Mutating a nanobody against a Rhizobium BON domain-containing protein

Target, a BON domain-containing protein from Rhizobium: MKFGPDNYNHEERCSQGHSSASTIATIEAALSADPEIDSSAIEIRMLGPVVLLEGFITKAVDRDKAISLAAMIVGWENVHDRMLSRFPTQ

Starting nanobody, numbered sequentially rather than by an antibody scheme: QVQLQESGGGLVQAGGSLRLSCAVSGITFSRAHMYWYRQAPGKQRELVAIIQSEGRTAYADSAKGRFTISRDNTKNTVYLQMDNLKPEDTAVYYCNAGLGDDDYWGQGTQVTVSS

Backbone model:
């Protein structure tokens, strides 16, 4: 996994505008870069301009962190949380 | 017990309109996010529209500009107004509610759009 301007393979192709695939890839990279978030089971889908976060989180704090990272990219109004909790609490 | 009951499906000519309703009981509806999905024969189920508990909406590209999701929290009901219907809109439409970690589905209502 790469970070920074050269890791998404589209920086020179931004003339296409901001596609759903480009937005998803950017959010995936941001989630993967944060060592405090277990994003391995988080799924990202677009519905129009809205980012839909699906799948599973394993820690309660990861929900707010994932939402915040996506919102930094697309704005708070464009993030919808549909993640389910899959964590043992002891 | 949670129930989601869809209604309003049927047969309609292309260019026509239908309004689907989904009555919800057994949950705090005002806190639930509501969804419409559809599944055509031989295809994967697809998300069509979202209305969040606070009223924000989003639509799939195939529905944008033709479908309108709305909710009435006094009636615990979510609606899908479908205008300018096309044969490719033919599907079973499912109401879905998300509340916290809970995910509830209706049984679906058939929409058939004839040429």
């Amino acid at each position: 996994m790469k970070f920074g301007p050269d890791n998404y393979n589209h920086e020179e192709r931004c003339s296409q505008g901001h596609s759903s695939a480009s937005t998803i890839a950017t959010i995936e990279a941001a989630l993967s870069a944060d060592p405090e978030i277990d994003s391995s089971a988080i799924e990202i889908r677009m519905l129009g301009p809205v980012v839909l976060l699906e799948g599973f989180i394993t820690k309660a704090v990861d929900r707010d962190k994932a939402i915040s990272l996506a919102a930094m990219i697309v704005g708070w109004e464009n993030v919808h949380d549909r993640m389910l909790s899959r964590f043992p609490t002891q | 017990q949670v129930q989601l009951q869809e209604s309003g499906g049927g047969l309609v000519q292309a260019g026509g309109s239908l309004r689907l309703s989904c009555a919800v009981s057994g949950i705090t509806f005002s806190r639930a996010h509501m969804y419409w999905y559809r599944q055509a024969p031989g295809k994967q189920r697809e998300l069509v529209a979202i209305i969040q508990s606070e009223g924000r909406t989003a639509y799939a590209d195939s529905a944008k500009g033709r479908f309108t999701i709305s909710r009435d929290n006094t009636k615990n009901t979510v609606y899908l107004q479908m205008d300018n219907l096309k044969p490719e809109d033919t599907a079973v439409y499912y109401c879905n509610a998300g509340l916290g970690d809970d995910d509830y589905w209706g049984q679906g209502t058939q929409v058939t759009v004839s040429s």

Every structure and binding outcome described here is a computational prediction, not a measurement.

1. Problem: The starting nanobody is the first template, the design a mutant is made from and compared with. Its Gln52, in CDR2, hydrogen-bonds to and rests against target His80. What does Q52E do? Solution: Predicted affinity rises sharply, and this mutant becomes the template. Glu52 makes the same contacts, so they do not explain the gain, though the added negative charge may contribute.

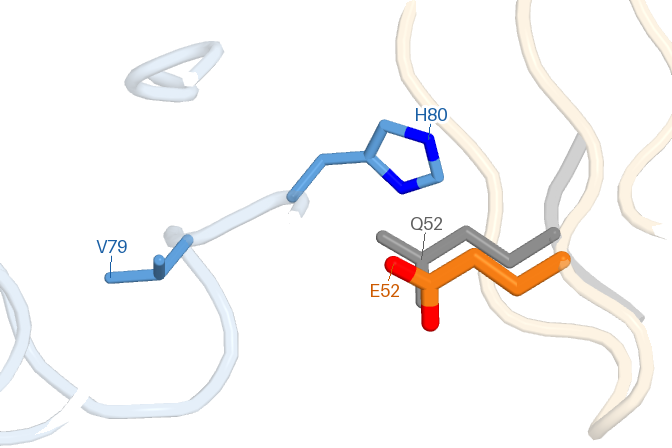
The Q52E mutation near target Val79 and His80, with the old side chain gray, the new one orange and target residues blue. In every panel, a dashed line is a polar contact in that particular model; the description keeps to bonds found in a majority of the models.

2. Problem: Binder Asp101, in CDR3, forms a salt bridge with target Arg63, hydrogen-bonds to Ser85 and touches Leu84. How does D101Y fare? Solution: It comes out behind in the prediction and is dropped. Tyr101 lies against target Ile57, Arg63, Leu84 and Ser85, but loses aspartate's polar bonds. Binder Tyr59 also loses a backbone hydrogen bond to target Gly48. In this pose, the new contacts apparently fail to cover those losses.

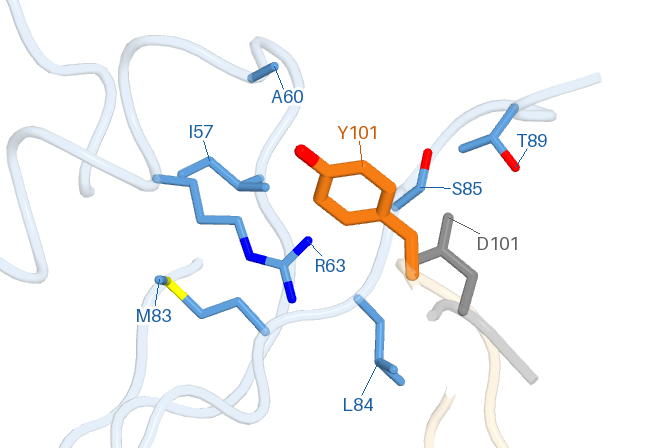
D101Y with target Ile57, Arg63, Leu84 and Ser85.

3. Problem: Binder Asn96, in CDR3, hydrogen-bonds to target Arg82. What follows from N96Y? Solution: The mutation is predicted to weaken binding greatly, and Asn96 stays. No reliable binding arrangement emerges. The ring may be too large to take over the small amide's role.

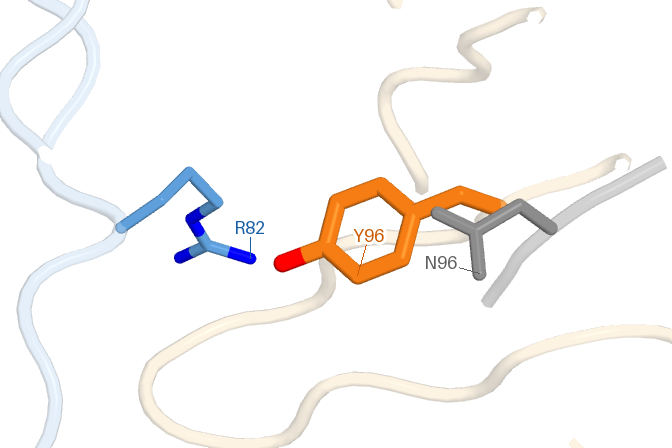
N96Y beside target Arg82.

4. Problem: Binder Ile50, in CDR2, sits against target Leu47 and His80. What is the effect of I50V? Solution: The modelled interaction gets weaker, so the template is unchanged. Val50 still touches target Leu47 but no longer reaches His80, suggesting that isoleucine's extra carbon fills useful space.

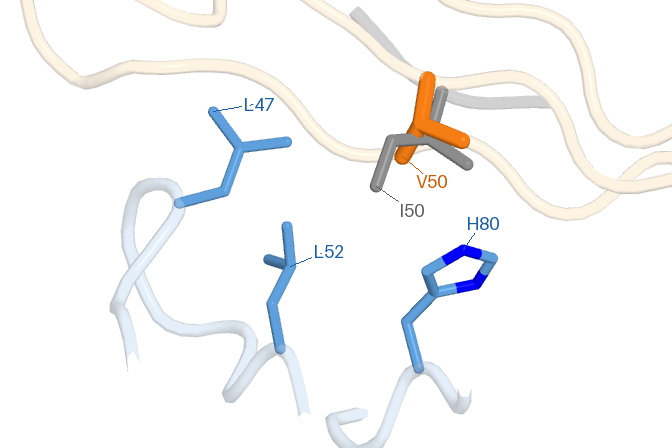
I50V among target Leu47, Leu52 and His80.

5. Problem: N96G replaces the binder asparagine that hydrogen-bonds to target Arg82 with glycine. What happens? Solution: This mutant falls far behind in the prediction and is discarded. Its placement on the target is uncertain. Since both a larger and a smaller residue fare badly, asparagine's hydrogen bond and fit probably matter.

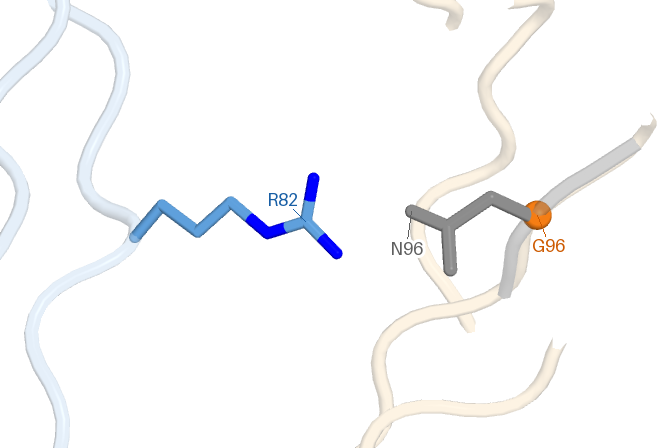
N96G, overlaid on the template's pose, with target Arg82.

6. Problem: Binder Asp103, in CDR3, forms a salt bridge with target Arg82. How does D103I compare? Solution: Predicted affinity rises, making this the new template. Ile103 leans on Arg82, and the nanobody shifts. Binder Leu47, Ile50 and Arg56 gain contacts with target Leu52, Val50 and Asn78, respectively, while binder Ile50, Ala58 and Tyr59 lose those with His80, Val50 and Gly48. The benefit may come from nonpolar contact along the arginine, from the repositioning, or from both.

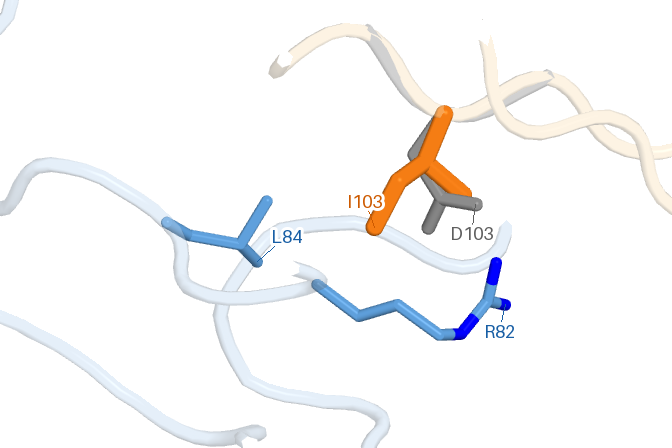
D103I with target Arg82 and Leu84, the old binder overlaid on the new pose.

7. Problem: Binder Tyr35, in CDR1, hydrogen-bonds to target His80 and lies against His80 and Arg82. What does Y35E do? Solution: The modelled interaction becomes much weaker, and tyrosine is retained. The mutant has no trustworthy docked position. Glutamate could in principle pair with arginine, but probably cannot replace the ring's broad surface and the reach of its hydroxyl.

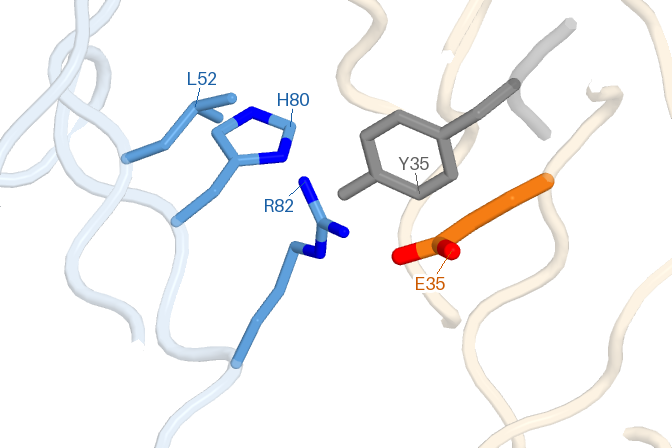
Y35E with target Leu52, His80 and Arg82.

8. Problem: Binder Glu52 touches and hydrogen-bonds to target His80. What is the result of E52G? Solution: Predicted affinity is about the same, and the template keeps Glu52. Glycine only grazes His80, so the hydrogen bond seems dispensable in this template. The contacts do not reconcile this with the large effect of Q52E, which came before the pose shifted.

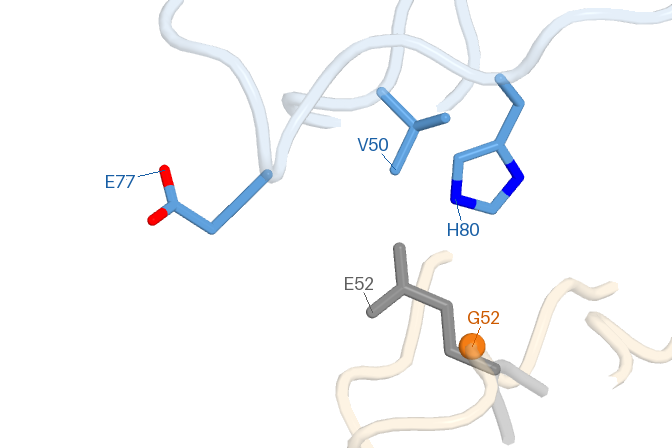
E52G near target Val50, Glu77 and His80.

9. Problem: E52Y puts an aromatic ring in place of the same binder glutamate, which bonds to target His80. How does it fare? Solution: Predicted affinity falls steeply, and the mutant is set aside. The model finds no dependable way to seat it. Because glycine is tolerated, crowding by the ring is a likelier cause than loss of the carboxylate.

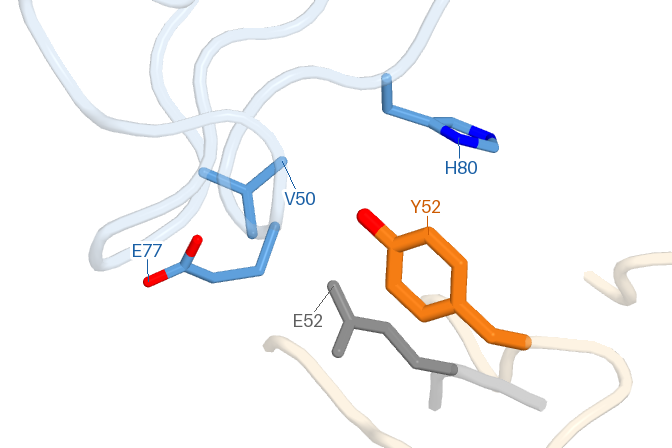
E52Y near target Val50, Glu77 and His80.

10. Problem: Binder Ala58, in CDR2, touches target Leu47. What does A58I change? Solution: It is predicted to strengthen binding and is carried forward as the template. Ile58 contacts target Leu47, Pro49 and Val50, and binder Ile50 regains His80. The larger branched side chain appears to cover a hydrophobic patch that alanine leaves partly bare.

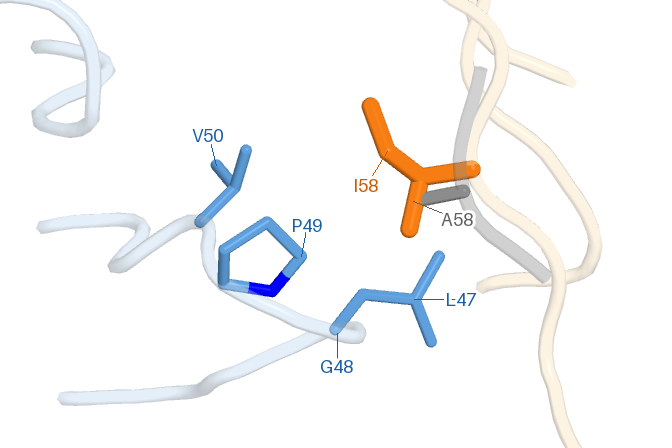
A58I with target Leu47, Gly48, Pro49 and Val50.

11. Problem: Binder Tyr59, in CDR2, now only brushes target Leu47. What is the effect of Y59T? Solution: The mutant is roughly level in the prediction, and the template stands. Thr59 makes equally faint contact, suggesting that the ring contributes little to this interface.

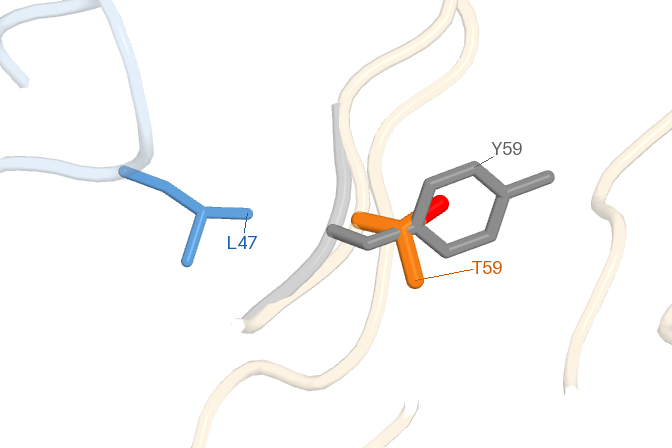
Y59T beside target Leu47.

12. Problem: In the current template, binder Asp101 rests against target Arg63 and forms a salt bridge with it. What does D101Y do here? Solution: The modelled interaction hardly changes, and Asp101 stays. Tyr101 lies against Arg63 without the charge pairing. The earlier penalty may be absent because this template has no bonds to target Ser85 or Gly48 left to lose.

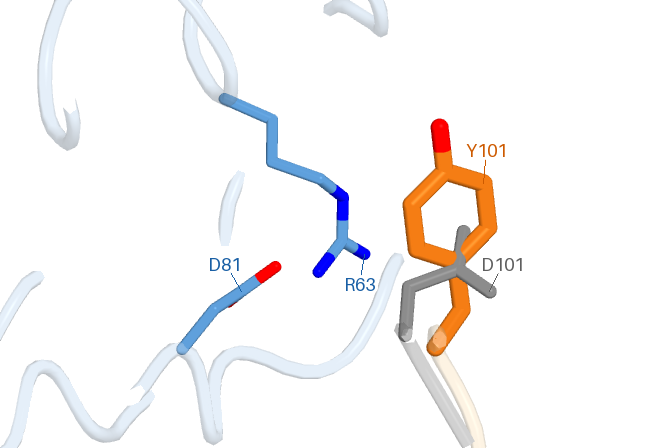
D101Y with target Arg63 and Asp81.

13. Problem: Binder Arg56, in CDR2, hydrogen-bonds to target Asn78 and the backbone of Glu77. What follows from R56D? Solution: The mutation is predicted to weaken binding severely and is not kept. No well-defined complex results. Aspartate is short, lacks arginine's hydrogen-bond donors and brings negative charge toward Glu77, any of which could be responsible.

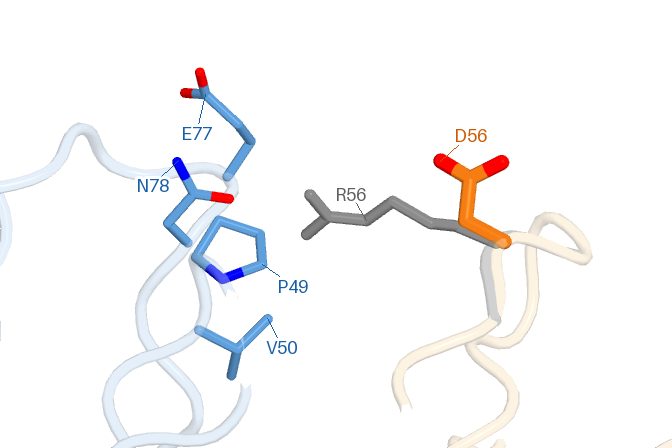
R56D, overlaid on the template's pose, with target Pro49, Val50, Glu77 and Asn78.

14. Problem: Binder Ile58 covers target Leu47, Pro49 and Val50. How does I58M compare? Solution: It comes out behind in the prediction, so isoleucine remains. Met58 keeps target Leu47 and Val50 but misses Pro49. A compact branched shape seems to suit this patch better than a flexible, unbranched one.

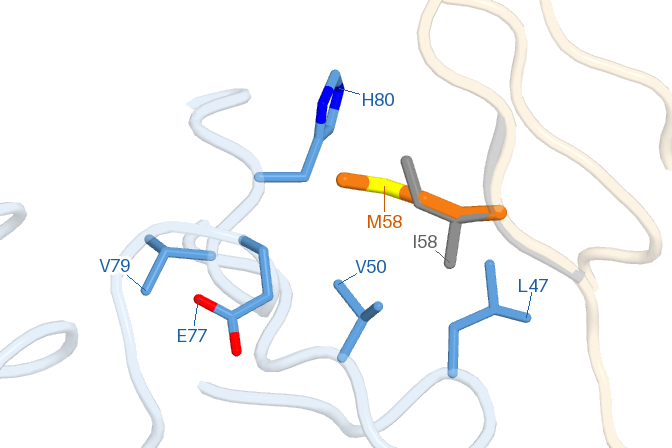
I58M with target Leu47, Val50 and His80, the old binder overlaid on the new pose.

15. Problem: In this template, binder Tyr35 touches target Leu52, His80 and Arg82 and hydrogen-bonds to His80. What does Y35E do in this setting? Solution: Predicted affinity again drops sharply, and the template is unchanged. The mutant cannot be placed with confidence. The same result in two templates supports the inference that tyrosine anchors the interface.

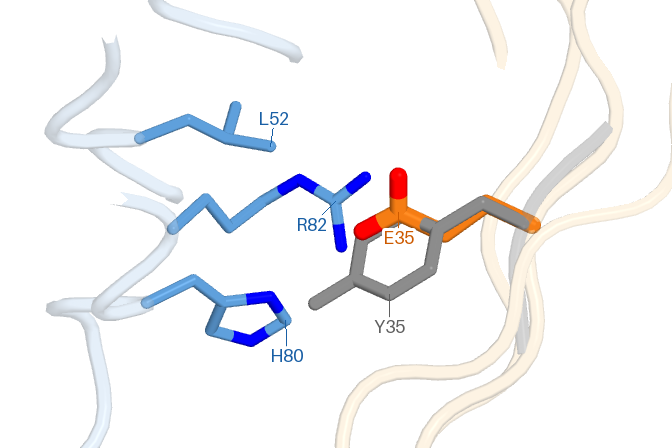
Y35E, overlaid on the template's pose, with target Leu52, His80 and Arg82.

16. Problem: Binder Tyr59 has only a glancing contact with target Leu47. What happens with Y59S? Solution: Predicted binding is essentially unaltered, and Tyr59 is kept. Serine, like threonine, scarcely meets the target, so side-chain size here appears to matter little.

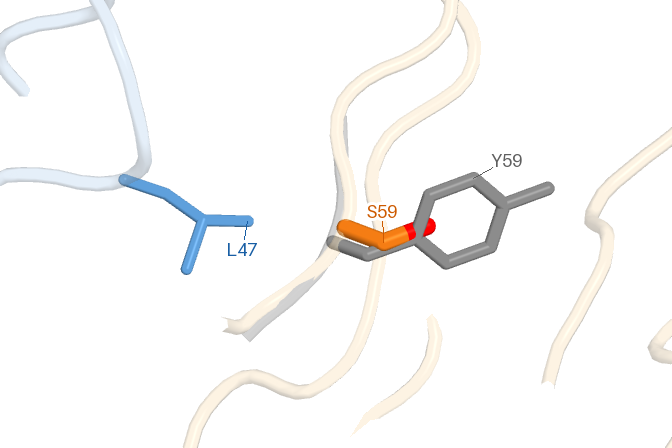
Y59S beside target Leu47.

The best design overall is mutant 10, which carries Q52E, A58I and D103I. It comes out far ahead of the starting nanobody in the prediction, and its interface is modelled with confidence.

Final sequence: QVQLQESGGGLVQAGGSLRLSCAVSGITFSRAHMYWYRQAPGKQRELVAIIESEGRTIYADSAKGRFTISRDNTKNTVYLQMDNLKPEDTAVYYCNAGLGDDIYWGQGTQVTVSS

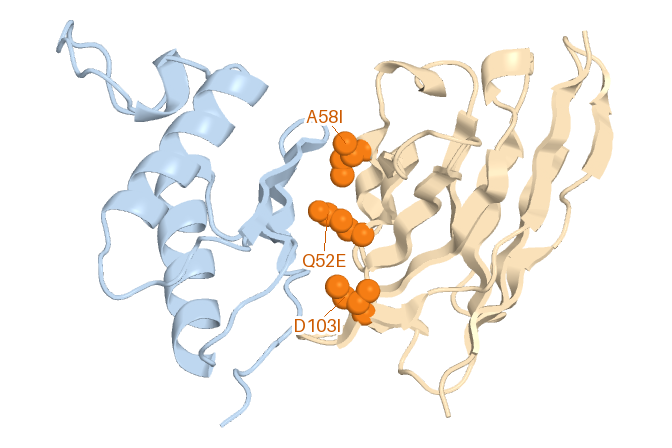
The final complex, with the target pale blue, the binder pale orange and the side chains that differ from the start shown as orange spheres.

The predictions favor a binder that grips target His80 and Arg82 and covers the hydrophobic patch around Leu47. For the grip, they favor tyrosine at binder position 35 and asparagine at 96, with isoleucine preferred to aspartate at 103. Binder His33 and Tyr37 also contact these two target residues but are untested. On the patch, isoleucine does best among the residues tried at binder positions 50 and 58. Binder position 56 favors arginine, a long hydrogen-bond donor that reaches target Glu77 and Asn78.

Binder position 52 favors glutamate over glutamine, although glycine does about as well as glutamate in a later template. Position 59 is permissive, and the salt bridge from position 101 to target Arg63 appears optional in the final pose. The predictions argue most strongly against glutamate at binder position 35, aspartate at 56, tyrosine at 52, and tyrosine or glycine at 96. They also disfavor valine at 50 and alanine or methionine at 58, which cover less of the target.